# Designing an antibody Fv against a DUF302 domain-containing protein

The target is a DUF302 domain-containing protein from Gammaproteobacteria: MKASLKSLSDNIAQANDLFYLNNKSLDTVIGIMDKSLRKQGMQAEAISIDCVPLNKKIVFLLHDAKPDQADIAFGNKAGDINSTRQISLSELTVPVILTFMQEYFT

The starting Fv, with its heavy chain (HC) and light chain (LC) each numbered sequentially: VH: QVQLVQSGAEVKKPGASVKVSCKAFGYTFTDYAIHWVRQAPGQGLEWVGWIDPENGGTNYAQKFQGRVTMTRDTSISTAYMELSRLRSDDTAVYYCARQVGFFSILAIWGQGTMVTVSS VL: DIQMTQSPSSVSASVGDRVTIACRASESDVTWLNWYQQRPGKAPQLLIYAAYSLFSGVPSRFSGSGSGTDFTLTINSLQPEDFATYYCQQVQRKSNTFGGGTKLEIK

Computed backbone of the complex, before any changes:
């Protein structure tokens, strides 16, 4: 696992724990895709947060072409995209990720 | 080898319906959305919608709401697109395409099915 | 719905030329834009996903750039097999919209 993917996954896990403390009825599942996208021909890795009760998903996509950034998609389980953001990895801190989760899942 | 194989060409009269099939090979059918995209002769690509084969959920382009129905049969790894109340301007090649990754990234395409609507 | 305006609608170029094709979105914050190549009589083929990233097997002479409203596909040193029609695709706001296409013809 690349260091950037590991660091982001650790921050997402912490943000998810904090989110659950105040939102116990909202069950979320974290998925890490370090090899599956590459097997499909993509030059990227991803982490997803899936809020199953709401049919909502946040995907953090790490492109090889943009190694210092994440592309973030706010969508649903079926793959519809409601909105996107582009943000540097250094700015994807636990409080920022928690804010994204609170804004999209609540 | 991953591939999508579509049903053969159709000729229809205005007001009829057409149902095009798309059979998947070489992968787990329920793992990836199937999109439908059409192209009228000499024209560009037009997205029709997608189906999630796992649960049957769909999303249709607004232009096709009320006329298109997408279904699947997971036992034979086949997706279907049915378009009703056909008009002459529905004449097009209809493609199915498999999504890769998450978000309408269409890497695997069927060969296309010509649907001709004429009186 | 997000409209995609693709320009030029056609371009004539010679083998070895550098060509740039543009797509403009009607709304800002589009970052998940894909590019396809379609040869005559064939299904489209994915070239670039998420504005920048080459799909597996696509030659390095293809590159994508842009964000927000303005996106480009650049082909460095055109080859004979590159004469085709090119489409952009946006995939946001629960919709999928293709640009009108750019036909690249041999001069």
């Amino acid at each position: 696992m690349k260091a950037s993917l590991k660091s982001l996954s650790d921050n997402i896990a912490q943000a998810n724990d904090l989110f659950y403390l105040n939102n116990k009825s909202l069950d979320t599942v974290i998925g890490i895709m370090d090899k599956s996208l590459r097997k499909q021909g993509m030059q990227a890795e991803a982490i997803s947060i899936d809020c199953v009760p709401l049919n909502k998903k946040i995907v953090f996509l790490l492109h090889d072409a943009k190694p210092d950034q994440a592309d973030i998609a706010f969508g649903n389980k079926a793959g519809d995209i409601n909105s996107t953001r582009q943000i540097s990895l250094s700015e994807l801190t636990v409080p920022v990720i928690l804010t994204f989760m609170q804004e999209y899942f609540t | 080898q991953v591939q999508l194989v579509q049903s053969g060409a159709e000729v229809k009269k205005p007001g009829a319906s057409v149902k095009v099939s798309c059979k998947a090979f070489g992968y787990t059918f329920t793992d990836y959305a199937i999109h439908w995209v059409r192209q009228a002769p000499g024209q560009g690509l037009e997205w029709v919608g997608w189906i999630d084969p796992e649960n049957g959920g769909t999303n249709y382009a607004q232009k096709f709401q009320g006329r298109v129905t997408m279904t699947r049969d997971t036992s034979i790894s086949t997706a279907y697109m049915e378009l009703s109340r056909l008009r002459s301007d529905d004449t097009a090649v209809y493609y199915c395409a498999r999504q890769v990754g998450f978000f309408s990234i269409l890497a695997i395409w069927g060969q296309g099915t010509m649907v001709t609507v004429s009186s | 719905d997000i409209q995609m305006t693709q320009s030029p609608s056609s371009v004539s170029a010679s083998v070895g030329d550098r060509v740039t094709i543009a797509c403009r979105a009607s709304e800002s914050d589009v970052t998940w834009l894909n590019w396809y190549q379609q040869r005559p009589g064939k299904a489209p083929q994915l070239l670039i996903y998420a504005a920048y990233s080459l799909f597996s097997g696509v030659p390095s002479r293809f590159s994508g750039s842009g964000s927000g409203t303005d996106f480009t596909l650049t082909i460095n040193s055109l080859q004979p097999e590159d004469f085709a029609t090119y489409y952009c695709q946006q995939v946001q706001r629960k919709s999928n919209t293709f640009g009108g296409g750019t036909k690249l013809e041999i001069k």

All structures and binding outcomes here are computed predictions, not measurements.

## 1. What comes of alanine in place of HC Ser104, with leucine in place of LC Phe55?

The pair is expected to hurt, so the starting design remains the incumbent, the best design so far. HC Ser104 has no stable target contact, and alanine only grazes target Gly79. LC Phe55 lies against target Gln40 and Gly41, whereas leucine reaches only Gly41. Elsewhere, LC Gln92 loses its hold on target Ile81 and Thr84. This variant alone cannot divide the blame between the changes.

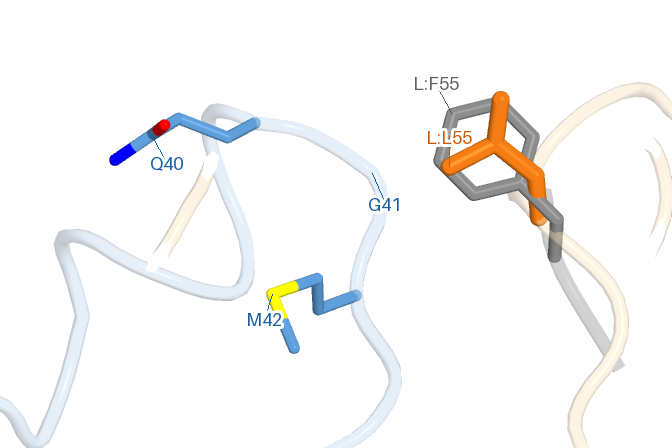
Leucine in place of LC Phe55, with the old side chain gray, the new one orange, and target Gln40, Gly41 and Met42 blue. In every panel, a dashed line is a polar contact in that particular model; the text counts only contacts that most of the models share.

## 2. How about glutamine in place of HC Tyr32, with tyrosine in place of HC Arg98?

Together they are expected to hurt, and neither is kept. The ring of HC Tyr32, in CDR-H1, rests against target Gln40, which glutamine hardly reaches. HC Arg98 brushes the same residue, while its replacement finds no lasting contact. A backbone hydrogen bond between LC Lys94 and target Ile81 also disappears. A looser fit around Gln40 may contribute, though neither change is tested alone.

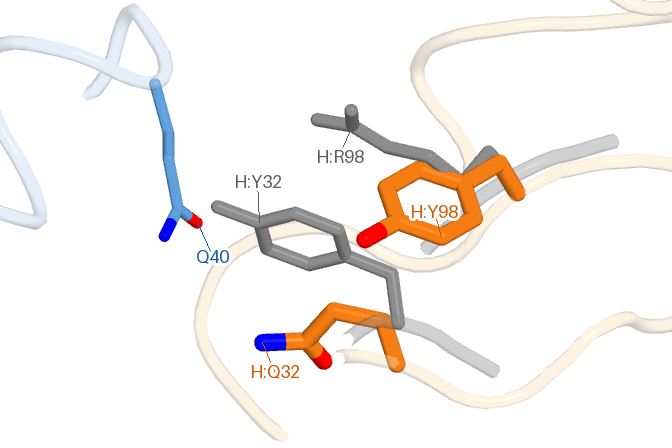
Glutamine in place of HC Tyr32 and tyrosine in place of HC Arg98, with target Gln40.

## 3. What does glutamine in place of HC Val100 do?

It is expected to hurt badly, and valine stays. This CDR-H3 residue nestles against target Gln40 and Met42. The variant cannot be placed reliably on the target, so its contacts are unknown. Plausibly, a longer polar side chain is a poor match for a snug site beside methionine.

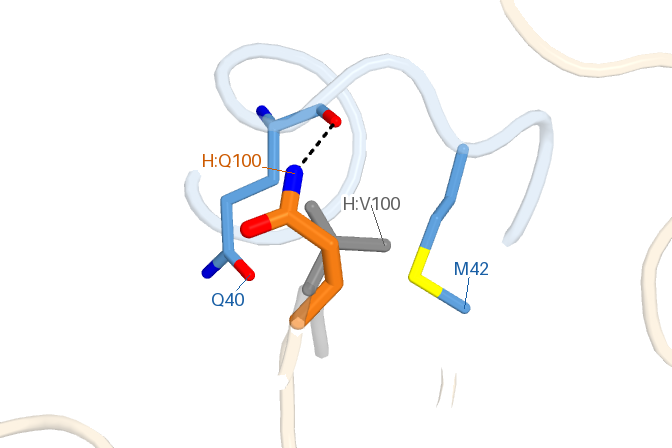
Glutamine in place of HC Val100, with target Gln40 and Met42.

## 4. What happens with tyrosine in place of LC Asn96?

This change is expected to help, and the variant becomes the incumbent. Asparagine at this CDR-L3 position makes no consistent target contact, but the longer tyrosine hydrogen-bonds to target Asp80. HC Ser104 gains a hydrogen bond to the backbone of target Gly79, and LC Tyr52 now touches target Ala65. Hydrogen bonds from HC Asn59 to target Asp80 and from LC Gln92 to target Thr84 are lost. The likely advantage is a rigid ring that delivers a hydroxyl donor to the carboxylate.

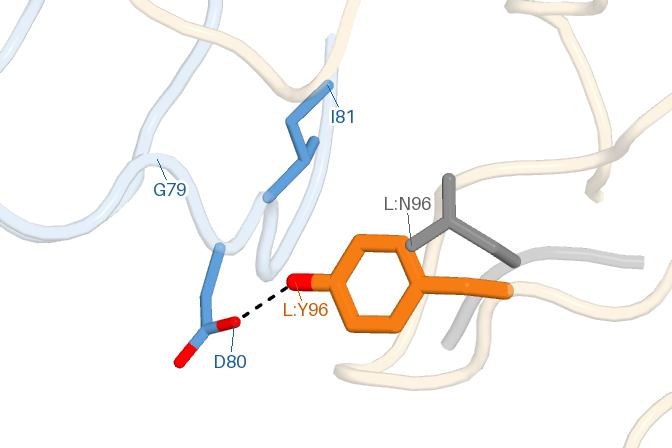
Tyrosine in place of LC Asn96, with target Gly79, Asp80 and Ile81.

## 5. How does glutamine in place of HC Phe103 fare?

Glutamine here is expected to hurt and is dropped. The CDR-H3 phenylalanine covers a hydrophobic patch of target Val59, Ala73 and Ile81, of which glutamine retains only Ile81. LC Tyr52 also loses contact with target His63, Ala65 and Asp71. A polar amide probably cannot replace a broad nonpolar ring on this surface.

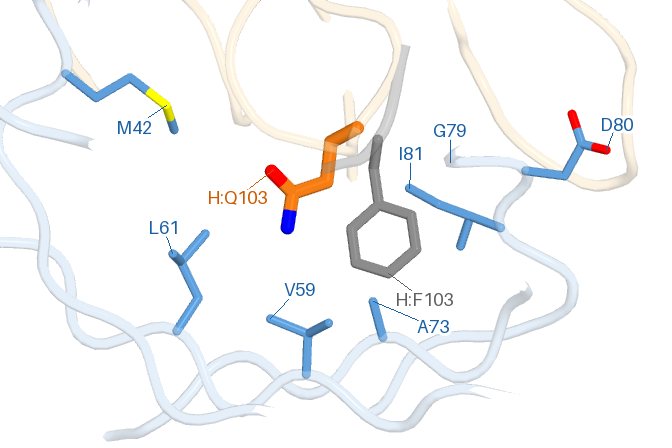
Glutamine in place of HC Phe103, with target residues including Val59, Leu61, Ala73 and Ile81.

## 6. What follows from glutamate in place of LC Trp32?

Little difference is expected, so the incumbent stands. Tryptophan, in CDR-L1, touches target Leu61, Ile81 and Thr84. Glutamate keeps Ile81 but brings its negative charge near target Asp71. Hydrogen bonds from LC Ser53 to target His63 and from LC Leu54 to target Gln43 vanish, while HC Phe102 gains contact with target Ser48. These mostly unfavorable shifts do not explain the even result, which suggests that tryptophan is not essential here.

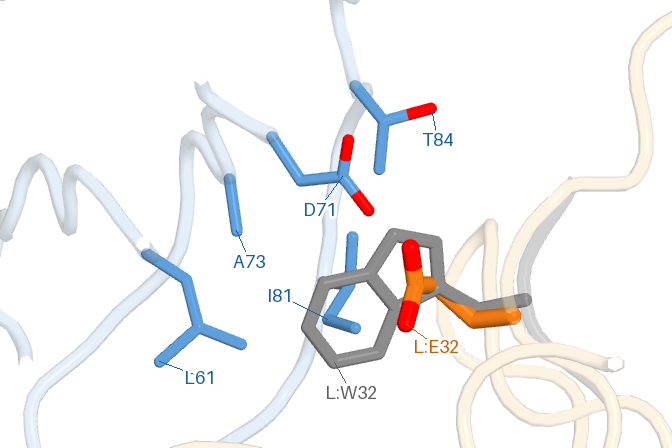
Glutamate in place of LC Trp32, with target Leu61, Asp71, Ala73, Ile81 and Thr84.

## 7. What does serine in place of HC Ile105 do?

The change is expected to hurt, and isoleucine is retained. From CDR-H3, isoleucine leans on target Met42, while the small, polar serine makes no persistent contact. The hydrogen bond from the LC Leu54 backbone to target Gln43 goes too. Met42 appears to favor nonpolar bulk beside it.

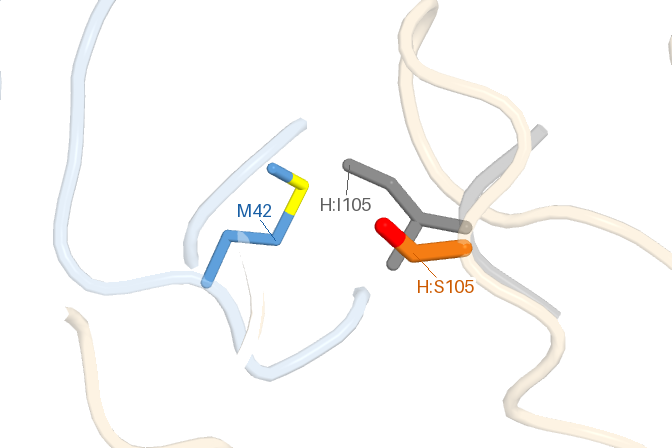
Serine in place of HC Ile105, with target Met42.

## 8. How about glutamine in place of LC Tyr52?

The incumbent holds, as this change is expected to hurt. The CDR-L2 tyrosine lies along target His63, Ala65 and Lys66 and hydrogen-bonds to target Asp71. Glutamine keeps only the Lys66 contact. Although it can form hydrogen bonds, it seems to lack the reach and flat surface needed to span these residues.

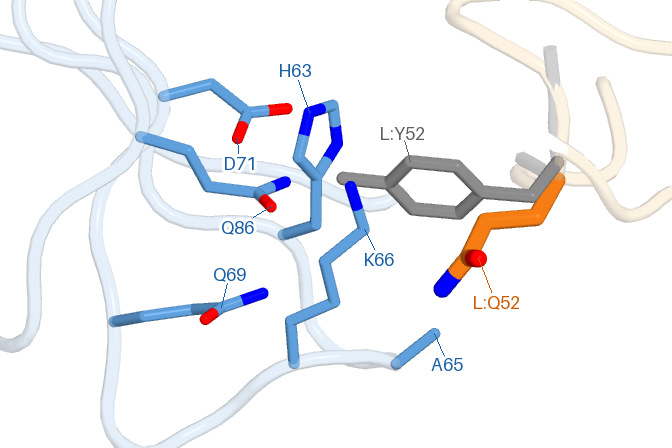
Glutamine in place of LC Tyr52, with target residues including His63, Ala65, Lys66 and Asp71.

## 9. What happens with leucine in place of LC Phe55 on its own?

Even alone, it is expected to hurt, and phenylalanine stays in CDR-L2. As in variant 1, leucine touches target Gly41 but gives up target Gln40. With the change isolated, hydrophobicity looks insufficient: the ring's size and shape probably let it cover both residues.

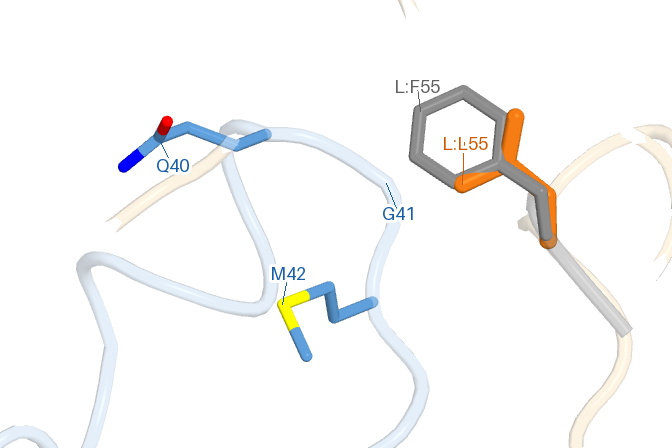
Leucine in place of LC Phe55, with target Gln40, Gly41 and Met42.

## 10. What comes of leucine in place of HC Ile105, with phenylalanine in place of LC Tyr49?

These changes are expected to hurt severely, and both are discarded. Leucine preserves the contact of HC Ile105 with target Met42. LC Tyr49, a framework residue, touches target Met42 and His63 and hydrogen-bonds to the backbone of target Gln43, whereas phenylalanine keeps only Met42. The missing hydroxyl is the more obvious suspect, but leucine's different branching may also matter.

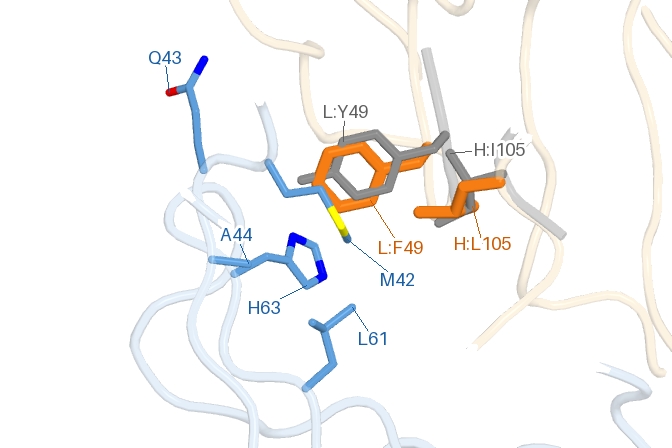
Phenylalanine in place of LC Tyr49 and leucine in place of HC Ile105, with target residues including Met42, Gln43 and His63.

## 11. How does leucine in place of HC Asp52 fare?

Leucine is expected to help and is carried forward. The CDR-H2 aspartate forms a salt bridge with target Lys77, while leucine settles against both Lys77 and neighboring Ala78. HC Phe102 gains contact with target Ser48, and the backbones of HC Ser104 and target Gly79 form a hydrogen bond. Lysine has a long hydrocarbon stem, so nonpolar contact may be worth more here than a charge pair that must shed water to form.

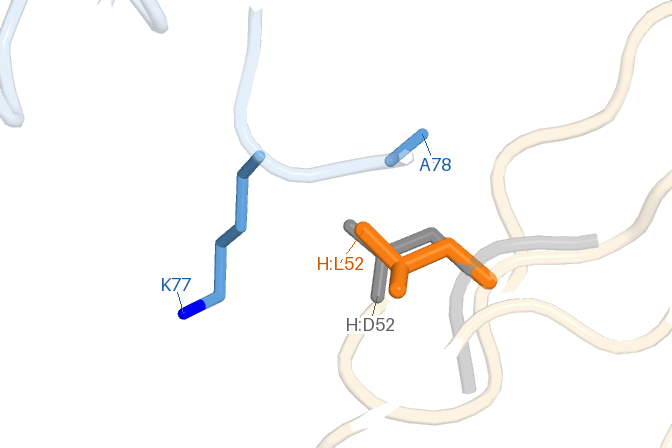
Leucine in place of HC Asp52, with target Lys77 and Ala78.

## 12. What follows from aspartate in place of HC Asn55?

It is expected to help, giving a new incumbent. Asparagine, also in CDR-H2, has no regular partner on the target, but aspartate forms a salt bridge with target Lys77. HC Gln99 gains a hydrogen bond to the backbone of target Ala78, while HC Phe102 loses touch with target Ala46. Since the side chain's size hardly changes, charge is the likely cause, replacing the pairing given up in variant 11.

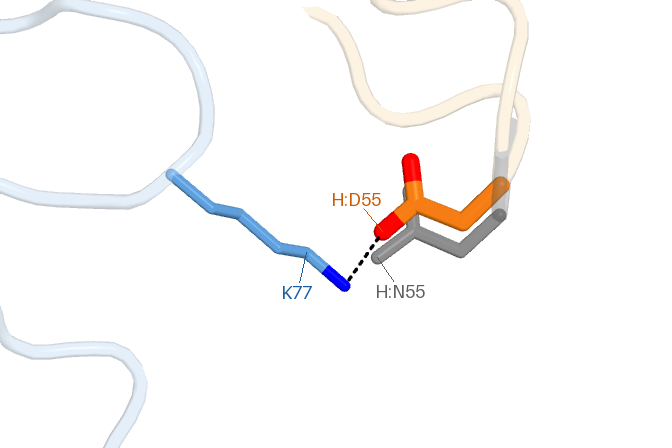
Aspartate in place of HC Asn55, with target Lys77.

## 13. What does threonine in place of HC Gln99 do?

The expected effect is about neutral, and glutamine stays. The shorter threonine loses this CDR-H3 position's hydrogen bond to the backbone of target Ala78 and merely skims target Gln40. That bond apparently contributes little overall.

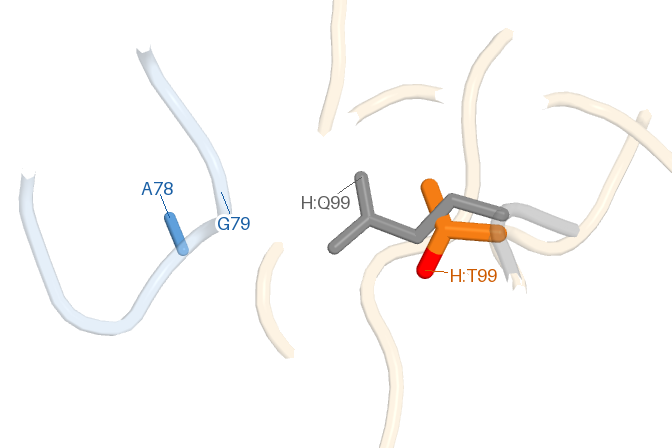
Threonine in place of HC Gln99, with target Ala78 and Gly79.

## 14. How about isoleucine in place of LC Thr31, with phenylalanine in place of LC Trp32?

The combination is expected to help, and both changes enter the incumbent. Isoleucine trades threonine's hydrogen bond to target Thr84 for close contact with target Asp71, Thr84 and Gln86. Tryptophan touches target Leu61 and Ile81, whereas phenylalanine meets target Asp71, Ala73, Ile81 and Thr84. CDR-L1 may now fit these strands more closely, but neither change can claim the credit alone.

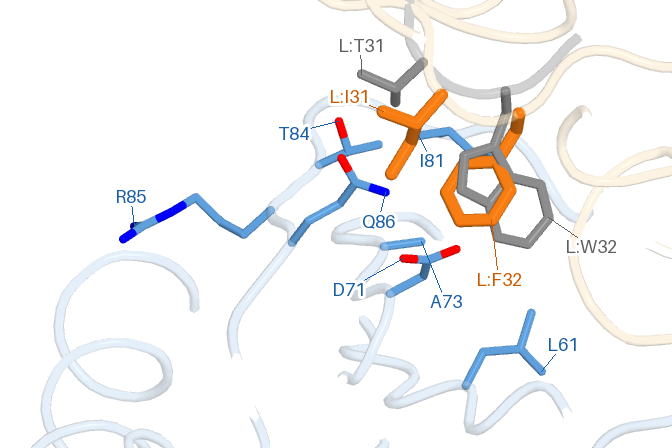
Isoleucine in place of LC Thr31 and phenylalanine in place of LC Trp32, with target residues including Asp71, Ala73, Ile81, Thr84 and Gln86.

## 15. What happens with isoleucine in place of HC Val100?

This is expected neither to help nor to hurt appreciably, so valine remains. Isoleucine keeps valine's contacts with target Gln40 and Met42, although LC Phe55 loses touch with Gln40. Taken with variant 3, this suggests that the site accepts a slightly larger branched, nonpolar residue far more readily than a polar one.

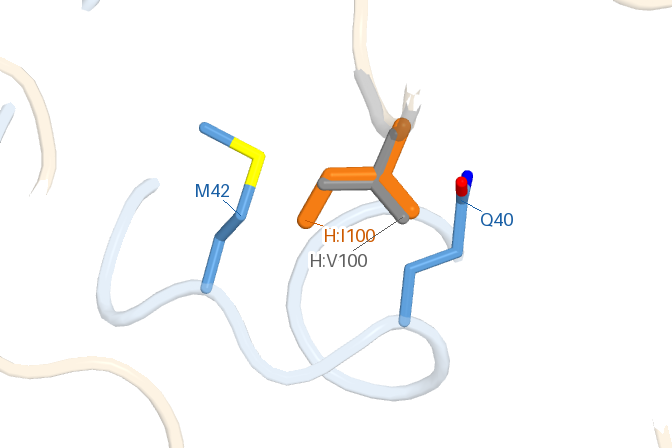
Isoleucine in place of HC Val100, with target Gln40 and Met42.

## The final design and what the target wants

The best design overall is variant 14: VH: QVQLVQSGAEVKKPGASVKVSCKAFGYTFTDYAIHWVRQAPGQGLEWVGWILPEDGGTNYAQKFQGRVTMTRDTSISTAYMELSRLRSDDTAVYYCARQVGFFSILAIWGQGTMVTVSS VL: DIQMTQSPSSVSASVGDRVTIACRASESDVIFLNWYQQRPGKAPQLLIYAAYSLFSGVPSRFSGSGSGTDFTLTINSLQPEDFATYYCQQVQRKSYTFGGGTKLEIK

It carries leucine in place of HC Asp52, aspartate in place of HC Asn55, isoleucine in place of LC Thr31, phenylalanine in place of LC Trp32 and tyrosine in place of LC Asn96. It is predicted to bind far better than the starting design, and its interface is modelled with confidence.

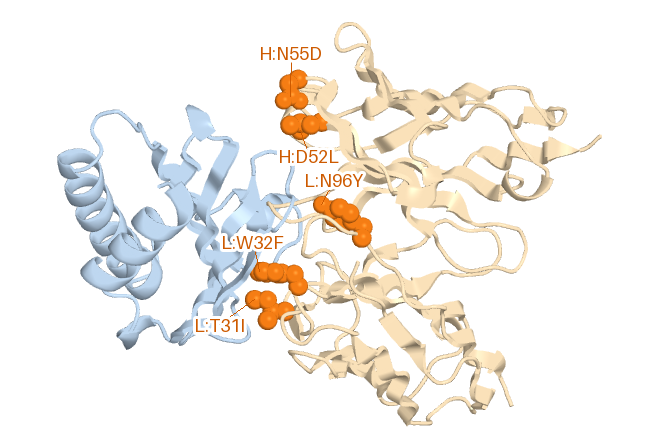
The whole final complex, with the target pale blue, the binder pale orange and side chains that differ from the start as orange spheres.

The predictions favor a nonpolar CDR-H3 core: an aromatic ring at HC 103 over target Val59, Ala73 and Ile81, valine or isoleucine at HC 100, and isoleucine at HC 105 beside target Met42. They also favor keeping LC Phe55 against target Gln40 and Gly41, LC Tyr52 by target Lys66, and probably LC Tyr49 with its hydrogen bond to the target's Gln43 backbone.

Along the target loop from Lys77 to Ile81, they favor leucine at HC 52, a negative charge at HC 55 for Lys77, and a tyrosine donor at LC 96 for Asp80. On the strands around target Asp71 and Thr84, they favor LC Ile31 and Phe32 as a pair. HC 99 tolerates threonine, and LC 32 does not require tryptophan.

The predictions argue against polar replacements at HC 100, 103 and 105, and against removing the rings at LC 52 and 55. They also disfavor the paired changes tried at HC 32 and 98 and, much more strongly, those at HC 105 and LC 49, conservative as the latter look.